# Mutating a nanobody against a bacterial DUF1353 protein

A phenylalanine sits on a helix of our target, a bacterial DUF1353 domain-containing protein, in a site that mixes hydrophobic side chains with acidic ones. Here we follow a nanobody against that site, one mutant at a time. All structures and binding outcomes below come from a model, and none has been measured.

Target sequence: MTPAGRTELPGIGVVVPLGRIKEICLAHGLSELWRKIEADPPPRPFKSDGCSLWFDAWEGTDLYPACFLHDLKYWAGRDDDDPAERLIADAELMIDVARAGEPRMAEIMFQGVRVGGHPVFRRSFSWGFGRR

Starting nanobody: EVQLLESGGGEVQPGGSLRLSCAASGFTVSNAVLSWYRQAPGKQREWVSTILFGDLTNYAESVKGRFTISRDNAKNTLYLQMSSLRAEDTAVYYCAKLNLYNSDDTGDFRSWGQGTLVTVKP

Modelled complex:
């Protein structure tokens, strides 16, 4: 999914300004996500909690980029979003982790985020956490 | 060009069953995220069910246990098997192809069919 030479992602817990979020979205093919953010920016600043209750790297595979992008989608979520939007975000996490070389972990992580309250994500990183 | 054509709607008694079909062209259903939505008169269109990659399925709470989403990759067709139908299931049913976040279309994550009417008699 991500070509060589991609913009390095901010670390866990680093507050990411909107200009940087734009760059990240465009570099990762997430132009529609950026349009959603630009049209109605979340009032809380974005920072990723990574995959911290699991490993950000798994058997030599870096899973942090997949988790970062998933956190960004959740941060931008709205209460009135179509329920399918969170489902798509979760499916894209699975795709991103599988493309990184961990298809078994991808399924585990997908199932985890679907049940809500998953130990990988703290309550403050549930759908729409940038707006609460 | 993505095209979706729903069929199989009609009138049915309470407790009855129907199977809706959605014939797809312009893309391969096996590689797509596909959903059913419905819209009752005077109401907003509401999500019913989605089928994901690997045939993972998800349902609105109001239809769980009564509706089953599936696809036939050989026929390039999405299905919604509805059972235990109730009056509140009366609606125009739409299939949709859901676009991933990396779509360039502004403001629209879905490509829609034309709809098929399901009427559950009182």
């Amino acid at each position: 999914m991500t070509p060589a030479g991609r913009t390095e992602l901010p670390g866990i817990g680093v507050v990411v300004p909107l200009g940087r979020i734009k760059e990240i979205c465009l570099a990762h093919g997430l132009s529609e996500l950026w349009r959603k953010i630009e049209a109605d920016p979340p009032p809380r600043p974005f920072k990723s909690d990574g995959c911290s209750l699991w490993f950000d790297a798994w058997e030599g595979t870096d899973l942090y980029p997949a988790c970062f992008l998933h956190d960004l989608k959740y941060w931008a979520g709205r209460d009135d979003d179509d329920p399918a939007e969170r489902l798509i975000a979760d499916a894209e996490l699975m795709i991103d982790v599988a493309r990184a070389g961990e298809p078994r972990m991808a399924e585990i992580m997908f199932q985890g985020v679907r049940v809500g309250g998953h130990p990988v994500f703290r309550r403050s990183f549930s759908w729409g956490f940038g707006r609460r | 060009e993505v095209q979706l054509l729903e069929s199989g709607g009609g009138e049915v008694q309470p407790g009855g069953s129907l199977r809706l079909s959605c014939a797809a062209s312009g893309f391969t259903v096996s590689n797509a995220v596909l959903s059913w939505y419905r819209q009752a008169p005077g109401k907003q269109r509401e999500w019913v069910s989605t089928i994901l990659f690997g045939d993972l399925t998800n349902y609105a709470e109001s239809v769980k246990g009564r509706f089953t989403i599936s696809r036939d990759n050989a026929k390039n067709t999405l299905y919604l098997q509805m059972s235990s139908l109730r009056a509140e299931d009366t609606a125009v049913y739409y299939c949709a192809k859901l676009n991933l976040y990396n779509s360039d279309d502004t403001g629209d994550f879905r490509s829609w069919g034309q709809g098929t009417l399901v009427t559950v008699k009182p």

That phenylalanine is the target's F110. The nanobody's second binding loop, CDR2, covers it along with target L87, M94 and I95. The third loop, CDR3, meets target I88 and the acidic E32, D82, E85 and E92. Each mutant is built on, and compared with, the best design so far, called the template.

## L100P, Y101L and D105I

We begin in CDR3 with L to P at position 100, Y to L at 101 and D to I at 105. L100 and Y101 both touch target I88 and E92, while D105 has no steady partner. Predicted affinity is far lower, and the model cannot place the mutant reliably. Proline may distort the backbone where Y101 hydrogen-bonds to target E92.

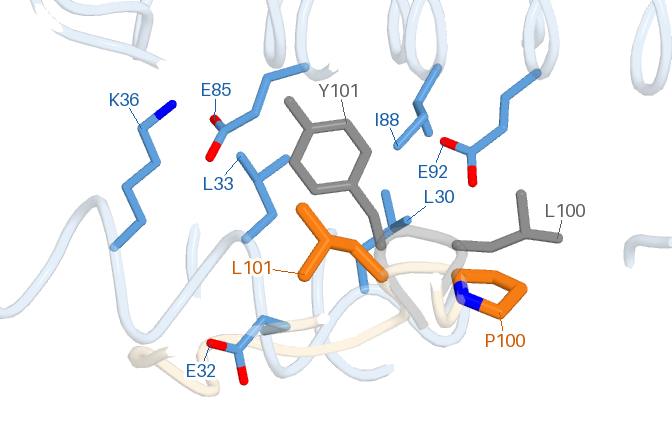
L100P and Y101L overlaid on the template's pose near target I88 and E92, with old side chains gray, new ones orange and target residues blue. Throughout, dashed lines are the polar contacts of just the one model drawn; a bond that most other predictions lack is treated as absent in the text.

## F53L, D104S and G107R

Next come F to L at position 53, D to S at 104 and G to R at 107. F53 rests on target I95, G107's backbone hydrogen-bonds to target E32, and D104 lacks a lasting contact. The combination is predicted to be very damaging. No dependable pose emerges, perhaps because the loop needs glycine's flexibility.

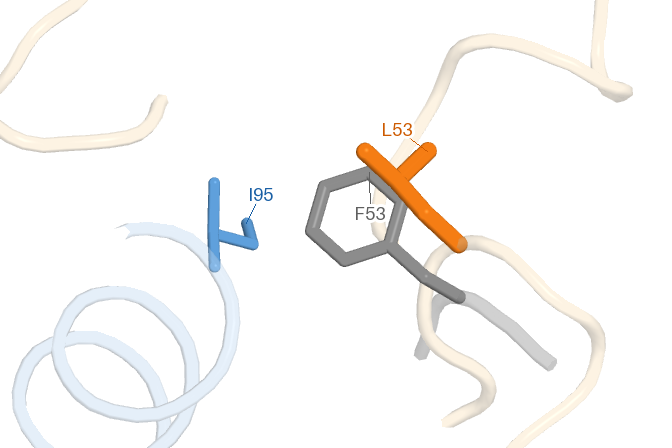
F53L beside target I95.

## L52F and S103N

L to F at position 52 enlarges a residue lying against target L87 and F110, while S to N at 103 alters one with no regular partner. This is a much poorer predicted binder. Its placement is uncertain, but the ring may crowd a space that fits leucine.

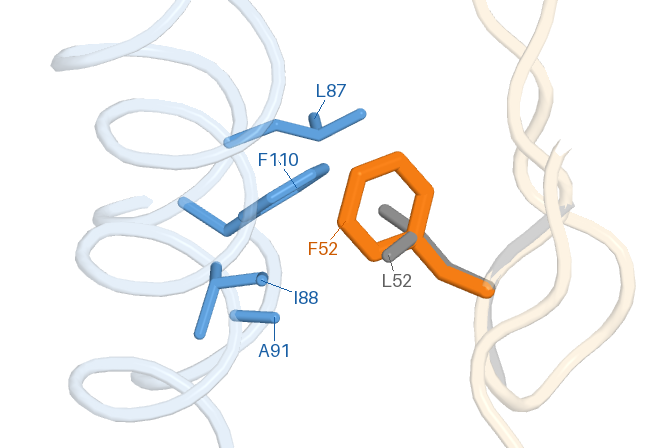
L52F overlaid on the template's pose, with target L87, A91 and F110.

## L56W, D104W and R110H

This mutant combines L to W at position 56, D to W at 104 and R to H at 110. L56 touches target M94 and F110, D104 is unengaged, and the binder's R110 forms a salt bridge with target D82. By the model, it is less likely to bind. The pose is unresolved, though a short, mostly neutral histidine would probably lose the bridge.

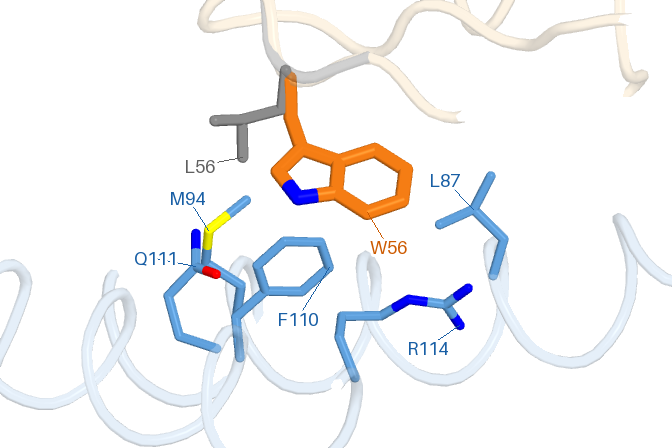
L56W overlaid on the template's pose, near target M94, F110 and R114.

## Y101H, D105R and F109K

Here we have Y to H at position 101, D to R at the unengaged 105 and F to K at 109. Y101 contacts target K73, I88, A89 and E92, and F109 leans on target E85. Predicted affinity falls sharply, with no convincing pose. Positive charge might seem to suit an acidic surface, but it apparently cannot make up for the packing of two large rings.

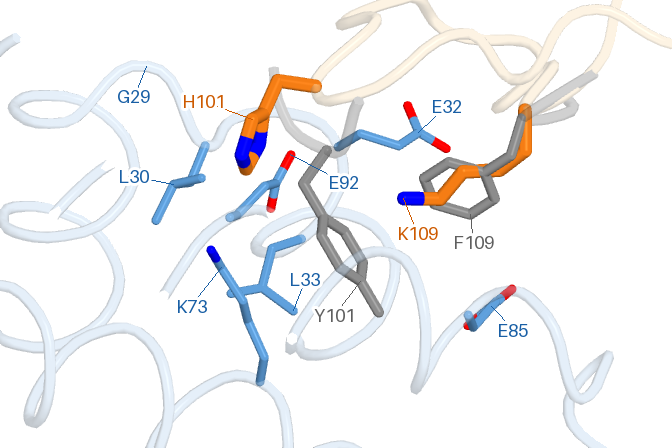
Y101H and F109K overlaid on the template's pose, with target K73, E85 and E92.

## Y101E, D104Q and T106R

Y to E at position 101 replaces the ring beside target E92. With it come D to Q at the unengaged 104 and T to R at 106, which grazes target E32. The set is predicted to be very harmful. The model finds no firm arrangement, and repulsion between the new glutamate and target E92 is one possible cause.

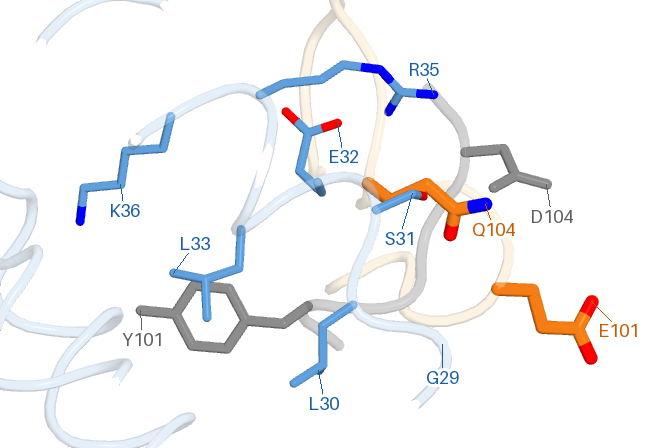
Y101E and D104Q overlaid on the template's pose, near target E32, R35 and K36.

## S103T and T106S

S to T at position 103 adds a methyl group, and T to S at 106 removes one. S103 has no steady contact, and T106 only brushes target E32. The mutant is far less likely to bind, by the model, and has no reliable pose. The contacts do not explain this.

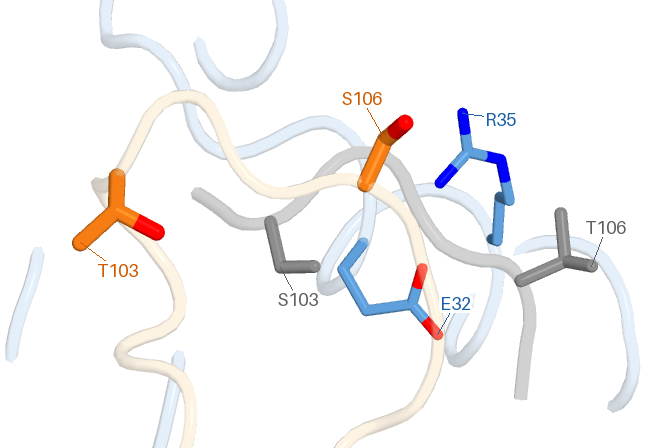
S103T and T106S overlaid on the template's pose, with target E32 and R35.

## L56W, L100I and G107K

The mutations are L to W at position 56, L to I at 100 and G to K at 107. On the target, L56 meets M94 and F110, L100 meets I88 and E92, and G107 bonds to E32. A much poorer predicted binder results, with no trustworthy placement. Extra bulk or a stiffer CDR3 could be responsible.

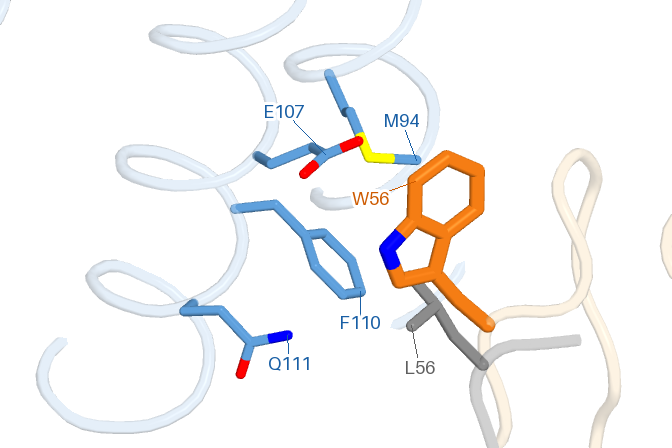
L56W among target M94, E107, F110 and Q111.

## Y101V, T106V and G107N

Y to V at position 101 shrinks the side chain against target K73 and E92. T to V at 106 and G to N at 107 change the stretch beside target E32. Predicted affinity is again far lower, and the pose is undetermined. Valine probably cannot span the surface that tyrosine covers.

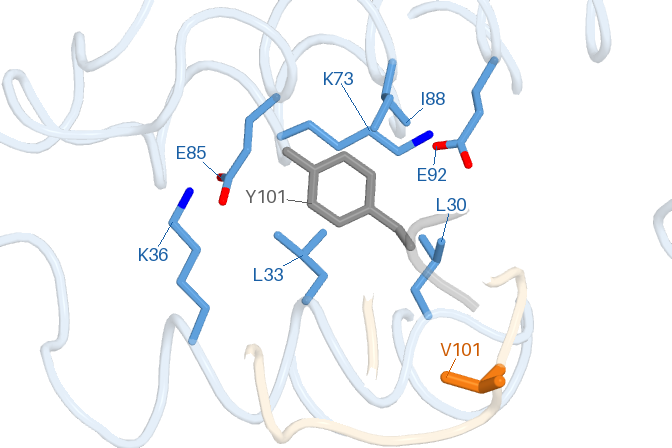
Y101V overlaid on the template's pose, near target K73, I88 and E92.

## N58Y, D108S and F109W

Still working from the starting design, we take N to Y at position 58, D to S at 108 and F to W at 109. N58 touches target L87, F109 touches target E85, and D108 has no stable partner. The trio is predicted to be advantageous and becomes the template.

Y58 reaches both L87 and F110 on the target, while the binder's L56 loses its packing. W109 stays on target E85, and S108 remains unengaged. Larger rings may bury more surface, and shedding a negative charge may suit this acidic site, but the effects cannot be separated.

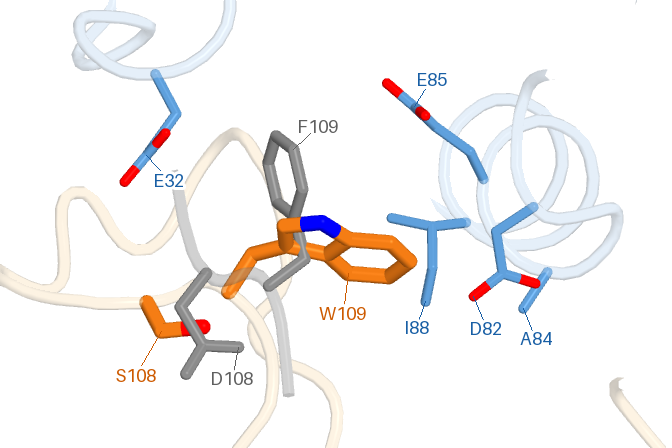
F109W and D108S with target E32, D82 and E85.

## F53S, L56V and L100Q

This mutant carries F to S at position 53, L to V at 56 and L to Q at 100. F53 now lies on target M94 and I95, L56 skims target F110, and L100 contacts target E92. The changes are predicted to be severely damaging. No clear pose survives, plausibly because so much hydrophobic surface is gone.

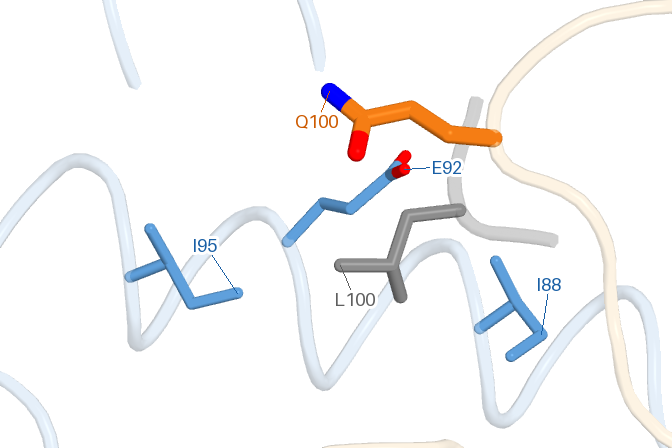
L100Q overlaid on the template's pose, beside target I88, E92 and I95.

## G54R, L98H and S103T

Now come G to R at position 54, L to H at 98 and S to T at 103. Of the old residues, only L98 has a steady contact, with target I88. Predicted affinity is higher, so all three mutations carry forward.

R54 forms a salt bridge with target E107, H98 keeps the contact with target I88, and T103 has no regular partner. Elsewhere, F53 picks up target A91, and W109 gains a backbone hydrogen bond to target E32. The new charge pair is a plausible contributor, though it is never tested alone.

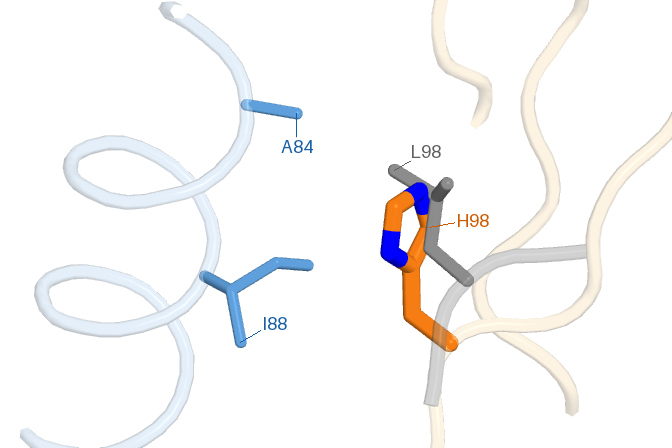
L98H beside target A84 and I88.

## L52W and L56V

L to W at position 52 is paired with L to V at 56. L52 nestles against target L87, A91 and F110, whereas L56 hardly reaches the last of these. The mutant is a far poorer predicted binder and cannot be placed with confidence. As with phenylalanine earlier, a ring at position 52 may simply be too big.

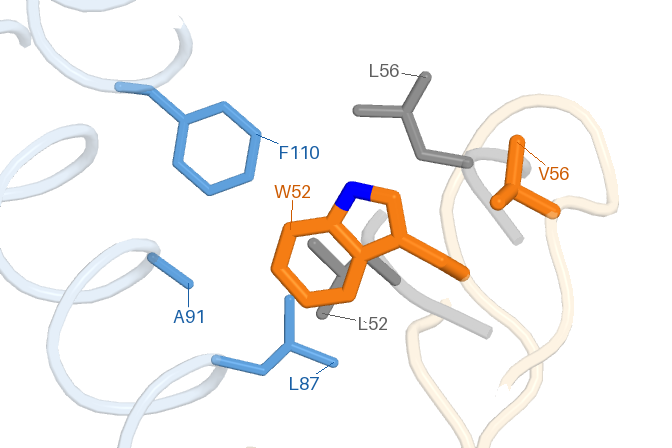
L52W and L56V with target L87, A91 and F110.

## V33F and N102S

V to F at position 33 enlarges a CDR1 residue touching target I88, and N to S at 102 shortens one with no lasting contact. The pair is predicted to be helpful, and this mutant takes over as template.

F33 spans target I88, A91 and I95, while S102 hydrogen-bonds to target R99. F53 trades target I95 for F110, and W109 gains target K36 but loses its backbone bond to target E32. Fuller coverage of the hydrophobic helix face, the new hydrogen bond or both may explain the gain.

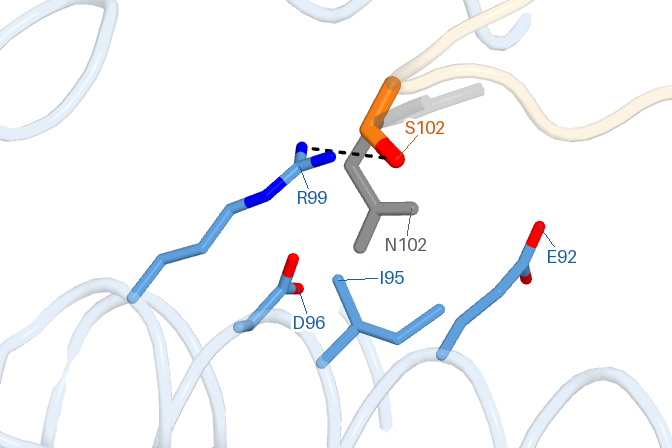
N102S near target E92, D96 and R99.

## Y101F and R110Q

Y to F at position 101 removes a hydroxyl, and R to Q at 110 removes a charge. In this template, Y101 sits among target G29, L30, L69, K73 and E92 and hydrogen-bonds to target D96. R110 still pairs with target D82.

By the model, binding is much less likely. F101 merely grazes target G29, Q110 scarcely meets target D82, and W109 leaves target K36. The lost hydrogen bond and salt bridge may both anchor CDR3, though either could dominate.

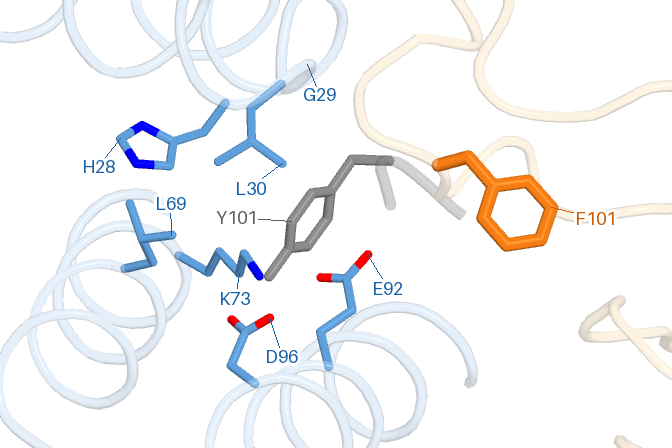
Y101F among target G29, K73, E92 and D96.

## L56Q and R110Y

L to Q at position 56 changes a marginal contact with target F110, and R to Y at 110 replaces the partner of target D82. Together they are predicted to be very harmful, leaving no credible pose. Every replacement tried for R110 gives up its positive charge, which suggests the bridge matters.

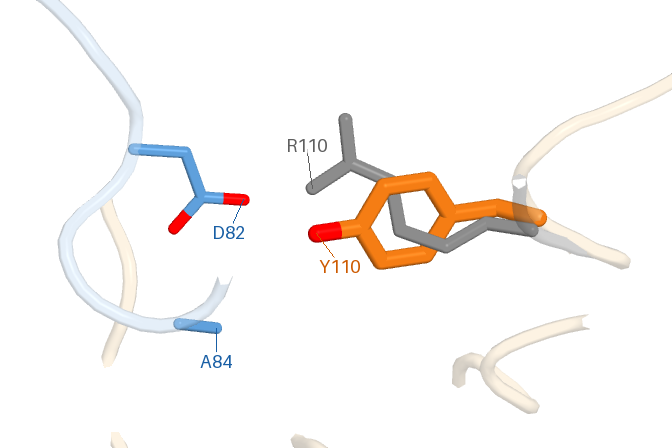
R110Y overlaid on the template's pose, near target D82 and A84.

## F53L, R54Y and S108D

These mutations are F to L at position 53, R to Y at 54 and S to D at 108. F53 covers target A91, M94 and F110, R54 pairs with target E107, and S108 brushes target E32. Predicted affinity drops steeply.

L53 and Y54 make only glancing contact with target I95 and E107, respectively. D108 puts a negative charge near target E32, and S102 loses its bond to target R99. Poorer packing and less favorable charges probably add up.

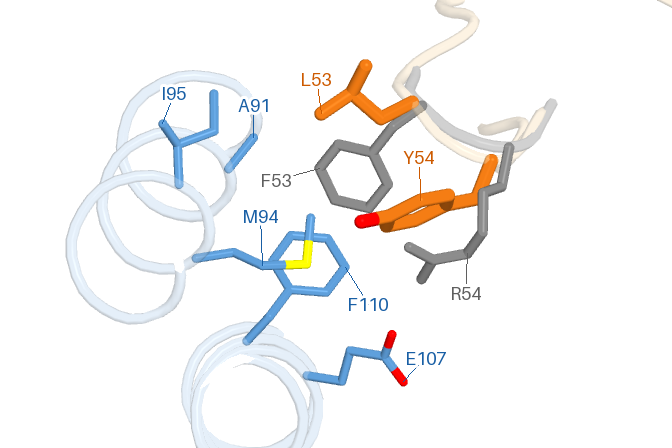
F53L and R54Y with target M94, I95, E107 and F110.

## The final design

The best design is the template completed by V to F at position 33 and N to S at 102. It also carries R54, Y58, H98, T103, S108 and W109, and is a far better predicted binder than the start.

Final sequence: EVQLLESGGGEVQPGGSLRLSCAASGFTVSNAFLSWYRQAPGKQREWVSTILFRDLTYYAESVKGRFTISRDNAKNTLYLQMSSLRAEDTAVYYCAKHNLYSTDDTGSWRSWGQGTLVTVKP

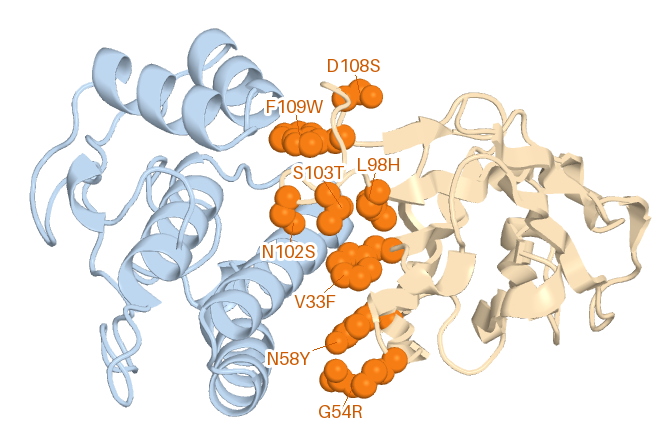
The final complex, with the target pale blue, the binder pale orange and side chains that differ from the start as orange spheres.

## What this target wants

The predictions favor well-fitted hydrophobic side chains over target L87, I88, A91, M94, I95 and F110. On the binder, that means aromatic rings at positions 33, 53 and 58, with leucine at 52. In CDR3, they favor L100 against target E92 and W109 against target K36 and E85.

Around that core, the model prefers matched polar partners: arginines at binder positions 54 and 110 for target E107 and D82, tyrosine at 101 for target D96, and serine at 102 for target R99. The framework adds Y37 on target D82 and W47 on target P83, though neither is varied.

The predictions argue against a ring at binder position 52, a smaller residue at 53, an acid at 108, and replacing L100, Y101, G107 or R110. Because every mutant combines several mutations, each of these preferences remains an inference.